The starting design was a 68-residue minibinder that lay with its second and third helices against a largely helical surface of its target, a zinc finger DksA/TraR C4-type domain-containing protein from an Actinomycetes bacterium.

Target sequence: MNNKHLKEFKDRLAIEKNRLEKELRLISKDSLEKSQSEMSGEHGYEDNAADMATTTFERERDESLVWNIKDMLNKINDSLSRIKEGTYGICSDCSQEISIERLEAIPYAENCLRCQSKKT

Starting design: SDKAKAISIARQILEAIRKGDDSSKFYSLVKKLTDVLPEASYYLHPVVEADDPEEKEEKAEELLKLLQ

Predicted structure:
């Protein structure tokens, strides 16, 4: 992989990292504000079953998104380190090159398609 | 709108998974979706990380639901 491609992938990874970090902060801020409201503003008589069900659904959805974002960030940070080390685009399992087509679609891919699809 | 385009592309991703289309078509559609709607990447993450076609299909159905 040439230096022009590496710079392009590095730039894409950096942009995505910044977007995901911002999204994570927004989700975390919203979750914290809801928790503080629940702690300080207990209103036993304004209970609304539909509102409580919606809040639970939103919390569970937000937790799933947070997990996805954190997993993506871990892989993006690893990919940025591999660019610095000169190992970007090498499958972590078999040491073969990851296809450019796969990397263009998934810049943070750590495995080639074969190792990703391999079953025990 | 960008969201409507993203939903259309996500349907094509689901169809490609269901038909067992080759990885080149799948990667092309994934890139198209993130080009149109960058925030779709974290909805796509479970789809691209799935190990087998059945799990990919399930996660692609979730992607479509989340975009709508």
């Amino acid at each position: 992989m040439n230096n022009k491609h590496l710079k392009e992938f590095k730039d894409r990874l950096a942009i995505e990292k910044n977007r995901l970090e911002k999204e994570l902060r927004l989700i975390s801020k919203d979750s914290l504000e809801k928790s503080q409201s629940e702690m300080s503003g207990e209103h036993g008589y304004e209970d609304n079953a539909a509102d409580m069900a919606t809040t639970t659904f939103e919390r569970e959805r937000d937790e799933s998104l947070v997990w996805n974002i954190k997993d993506m960030l871990n892989k993006i940070n690893d990919s940025l380190s591999r660019i610095k080390e000169g190992t970007y685009g090498i499958c972590s399992d078999c040491s073969q090159e990851i296809s450019i087509e796969r990397l263009e679609a998934i810049p943070y891919a750590e495995n080639c398609l074969r190792c990703q699809s391999k079953k025990t | 709108s960008d969201k409507a385009k993203a939903i259309s592309i996500a349907r094509q991703i689901l169809e490609a998974i269901r038909k067992g289309d080759d990885s080149s078509k799948f990667y092309s559609l994934v890139k198209k979706l993130t080009d149109v709607l960058p925030e779709a990447s974290y909805y796509l993450h479970p789809v691209v990380e799935a190990d087998d076609p059945e799990e990919k299909e399930e996660k692609a159905e979730e992607l479509l639901k989340l975009l709508q």

All structures and effects on binding described here were computed rather than measured.

On the binder's second helix, S24, Y27, V30 and K31 met the target stretch from E101 to I106. On the third, binder Y42 rested among target L20, E23, L65 and I69, while binder H45 lay against target N68, D71, M72 and Y108. Binder S41 hydrogen-bonded to target E16, and binder E49 formed a salt bridge with target K75. Each trial made replacements in the binder, working from the best design so far.

## Trial 1: V30Y

V30Y was disfavored by the calculation. The valine had rested on target A105. Tyrosine also reached target I106, but binder E49 lost its backbone hydrogen bond with target Q116, suggesting that the larger ring shifted the binder. Valine was retained.

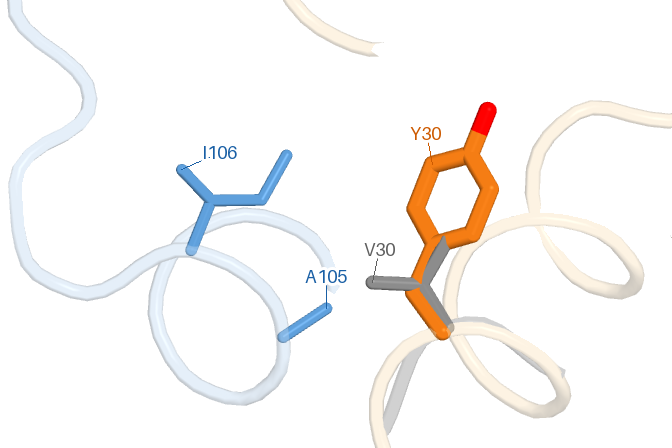
V30Y beside target A105 and I106, with the old side chain gray, the new one orange and target residues blue. Dashes in these pictures mark polar contacts in a single prediction; the text follows the consensus of the predictions, so the two can differ.

## Trial 2: Y27T and E49W

Together, Y27T and E49W were predicted to destabilize the complex greatly, and no reliable binding arrangement emerged. The pair removed both a ring hydrogen-bonded to target R102 and the salt bridge to target K75. Their effects could not be separated, and neither was kept.

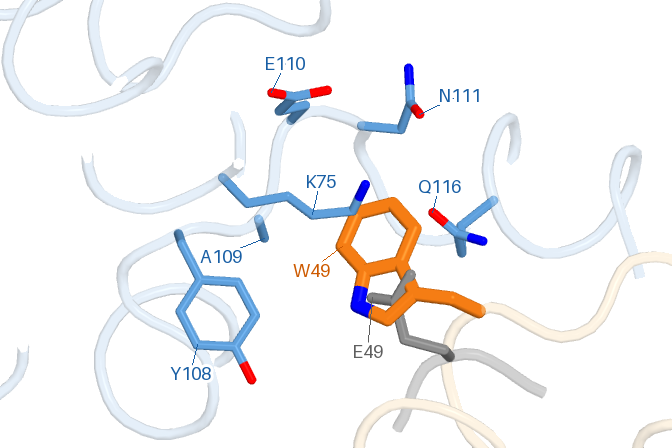
E49W with target K75, Y108 and Q116.

## Trial 3: Y27A

The calculation strongly disfavored Y27A. Tyrosine had covered target E101, R102, A105 and I106, whereas alanine only grazed A105. Contacts gained elsewhere, including binder S23 with target L113, apparently could not make up for the missing ring, so tyrosine stayed.

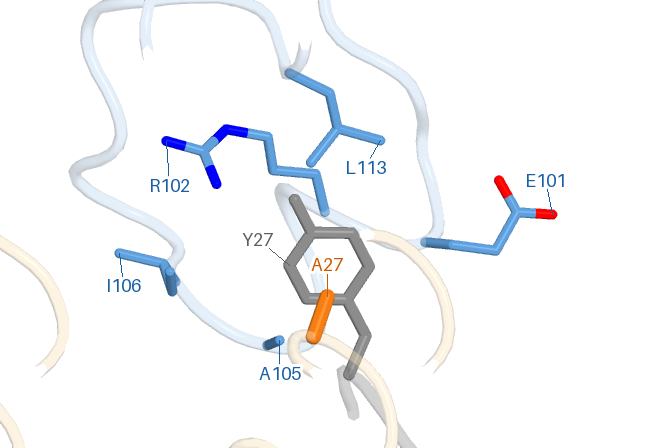
Y27A with target E101, R102, A105 and I106.

## Trial 4: T34L

T34L was predicted to stabilize the complex and was carried forward. This second-helix threonine had made no lasting target contact, leucine merely brushed target A105, and binder P38 lost its packing against target R19. These contacts do not explain the gain, although leucine's greater preference for helices may have contributed.

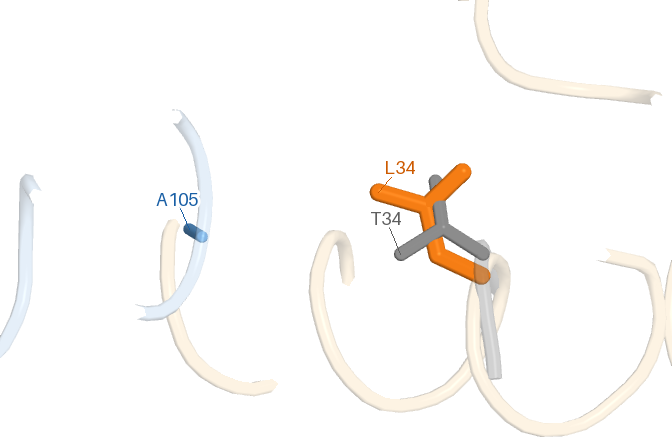
T34L near target A105.

## Trial 5: H45N

H45N was strongly disfavored, leaving the binder without a dependable modelled position. Histidine had hydrogen-bonded to target D71 and Y108 while fitting against target N68 and M72. Asparagine can also form hydrogen bonds, but probably lacked the ring's reach and surface. Histidine was kept.

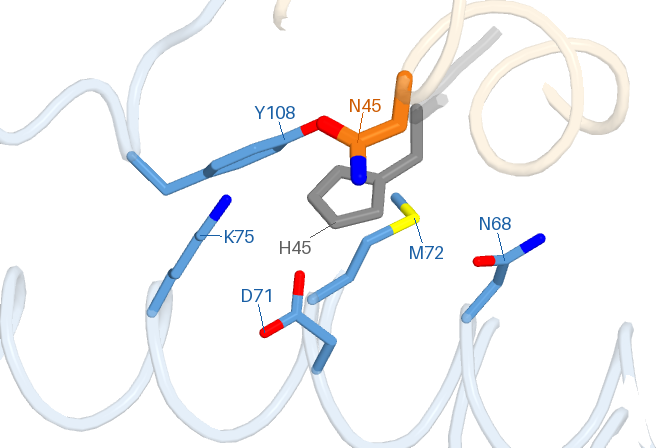
H45N among target N68, D71, M72 and Y108.

## Trial 6: S24D

A large destabilization was predicted for S24D, which was discarded. Serine's hydrogen bond to target E101 gave way to close contact between two negatively charged side chains, making repulsion the likely cause. Binder L66 also lost contact with target R61.

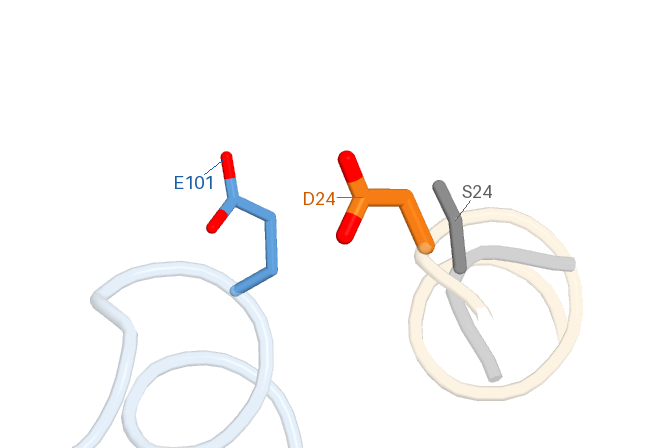
S24D next to target E101.

## Trial 7: K31Q and A50I

The combination of K31Q and A50I was heavily disfavored and was dropped. Lysine had lain against target E104, near the positive target R12, while glutamine met target A105 instead. In the loop after the third helix, isoleucine lost alanine's faint contact with target Q116. Removing a like-charge pairing was thus not enough, though neither replacement could be blamed alone.

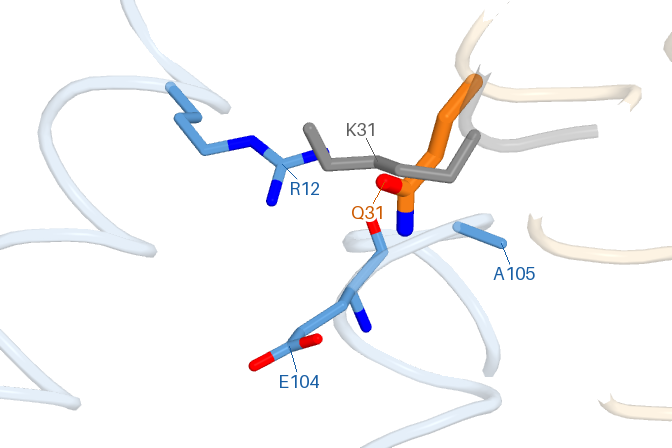
K31Q with target R12, E104 and A105.

## Trial 8: Y43L

The calculation favored Y43L, which joined T34L in the best design so far. The third-helix tyrosine had leaned on target L65, which leucine touched only lightly. An aliphatic side chain is compatible with that hydrophobic neighbor, but the reduced contact does not account for the improvement.

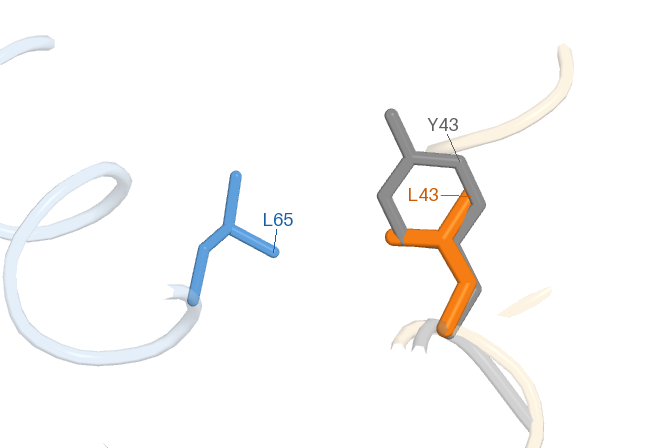
Y43L beside target L65.

## Trial 9: Y27L

Y27L left predicted stability essentially unchanged, and tyrosine remained. Leucine preserved the contacts with target E101, R102 and A105 but lost the hydrogen bond to R102. Set beside the alanine result, this suggested that side-chain bulk mattered more here than that bond.

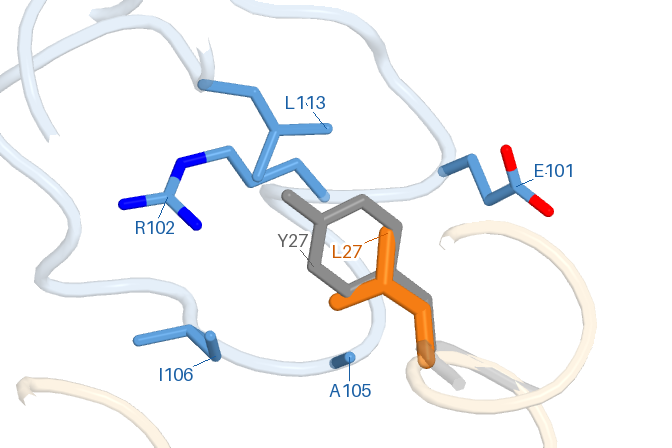
Y27L with target E101, R102, A105 and I106.

## Trial 10: Y27A and S41R

Pairing Y27A with S41R was predicted to be strongly destabilizing, and neither was adopted. No trustworthy complex was obtained. Arginine replaced the small hydrogen-bonding partner of target E16, but because Y27A had already been strongly disfavored alone, the arginine's own effect remained unknown.

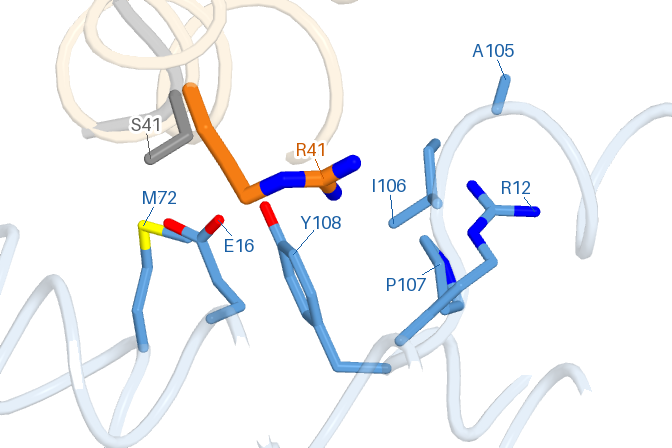
S41R, with the variant laid onto the earlier design's pose, near target R12, E16, M72 and Y108.

## Trial 11: V30K

V30K was sharply disfavored, so valine again stayed. Lysine exchanged nonpolar contact with target A105 for a hydrogen bond to its backbone, while neighboring binder K31 drew away from target E104 and R12. As with tyrosine, a larger side chain seemed to fit this position poorly.

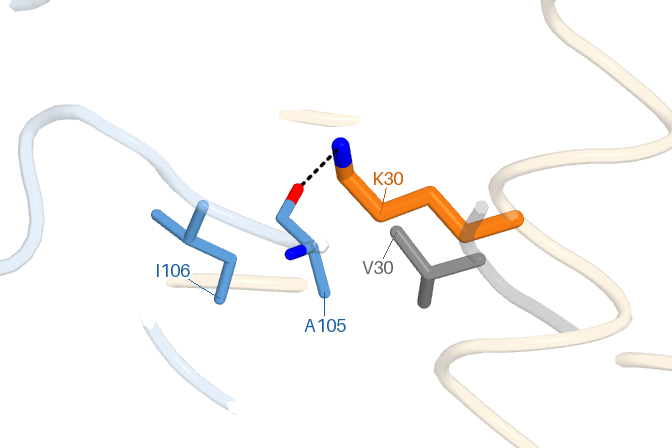
V30K beside target A105 and I106.

## Trial 12: S41Y

S41Y was predicted to destabilize the complex and was set aside. Tyrosine contacted target E16, M72 and Y108 and hydrogen-bonded to the backbone of target A105, while binder K31 gained a salt bridge to target E104. Losing serine's hydrogen bond to target E16, or having to accommodate the ring, may have outweighed these additions.

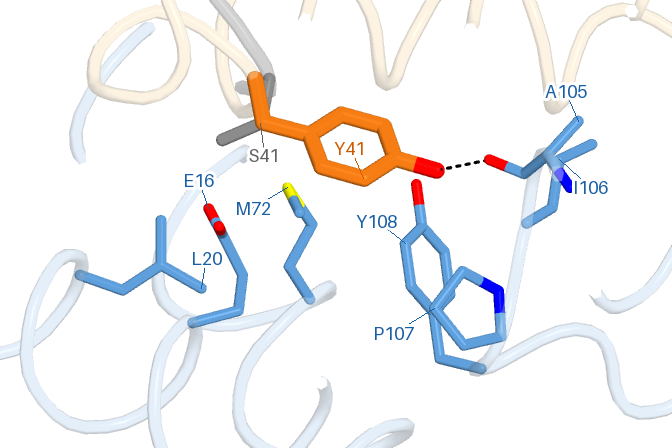
S41Y among target E16, M72, A105 and Y108.

## Trial 13: V30Y and P38A

The calculation strongly disfavored V30Y with P38A, and both were discarded. Position 30 traded target A105 for I106, while alanine, early in the third helix, kept only proline's marginal contact with target R19. Binder Y42 lost its backbone hydrogen bond with target N68. V30Y had been tested alone only in an earlier design, so the share due to P38A was uncertain.

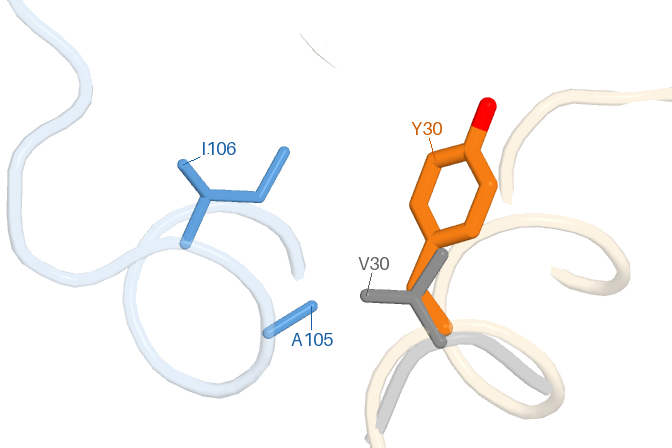
V30Y with target A105 and I106.

## Trial 14: S41Y and P46M

S41Y with P46M was predicted to destabilize the complex severely and was not kept. The binder could not be placed with confidence. Since S41Y alone had been less damaging in the same design, replacing the proline that sat against target N68 probably added to the penalty, at least alongside tyrosine.

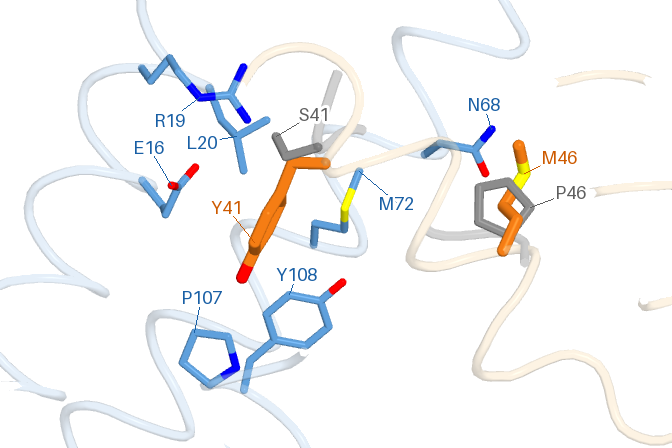
S41Y and P46M with target E16, N68, M72 and Y108.

## Trial 15: D51T and D52S

The loop replacements D51T and D52S were favored by the calculation, and both were carried forward. Binder D51 had contacted target K119 and T120, of which threonine kept only K119. Serine lost binder D52's slight contact with target T120. The contacts offer no clear explanation; reducing the loop's negative charge may have helped, but neither replacement was tested alone.

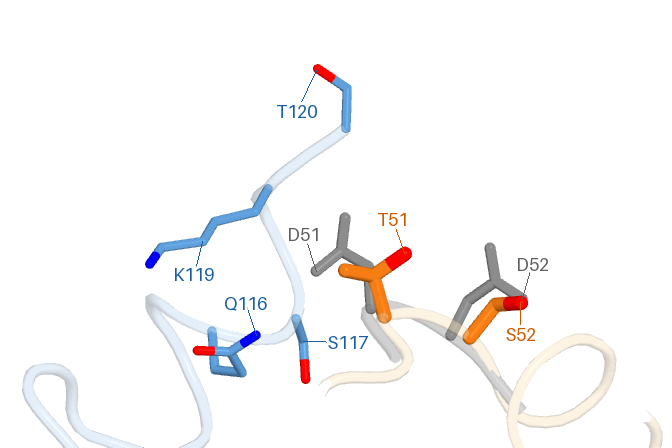
D51T and D52S near target Q116, S117, K119 and T120.

## Trial 16: Y27H

Y27H was about neutral in the calculation, and tyrosine was retained. Histidine kept the hydrogen bond to target R102 and the contacts with target R102 and A105, while giving up target E101 and I106. The smaller ring apparently still covered enough of this patch.

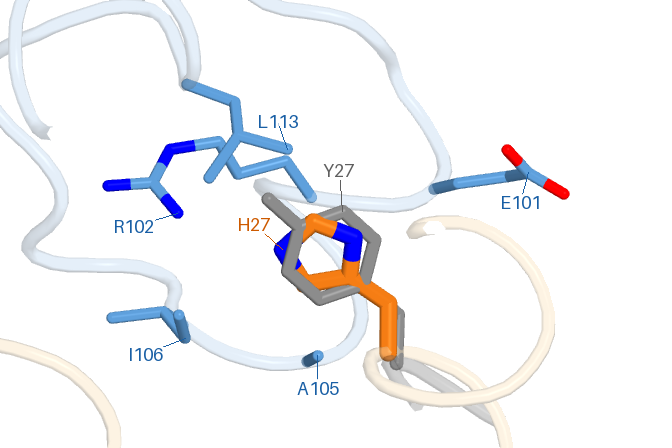
Y27H with target E101, R102, A105 and I106.

## What the predictions favor

The best design overall carried T34L, Y43L, D51T and D52S. It was strongly favored over the start, and its interface was predicted with confidence.

Final design: SDKAKAISIARQILEAIRKGDDSSKFYSLVKKLLDVLPEASYLLHPVVEATSPEEKEEKAEELLKLLQ

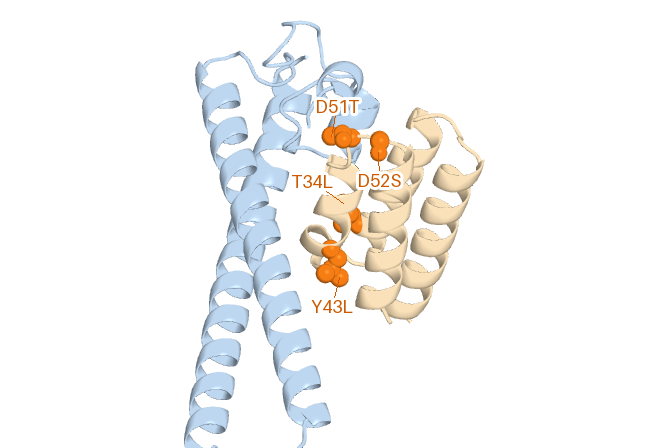
The final complex, with the target pale blue, the binder pale orange and side chains that differ from the start as orange spheres.

Along the binder's second helix, the predictions favor a substantial side chain at position 27 to cover target R102 and A105: tyrosine, leucine and histidine served comparably, whereas alanine did not. They favor compact, nonpolar valine over tyrosine or lysine at position 30, and a neutral hydrogen-bond donor over an acid at position 24, facing target E101.

On the third helix, they favor histidine over asparagine at position 45, bonded to target D71 and Y108, and small serine over tyrosine at position 41, beside target E16. Binder Y42, P46, V48 and E49 also carry the modelled interface, although none was replaced alone. At its edges, the predictions favor leucine at positions 34 and 43, and the neutral threonine and serine pair in the loop. Overall, they favor preserving the central contacts while adjusting the periphery, and avoiding added bulk at positions 30 and 41, even where it brings new contacts.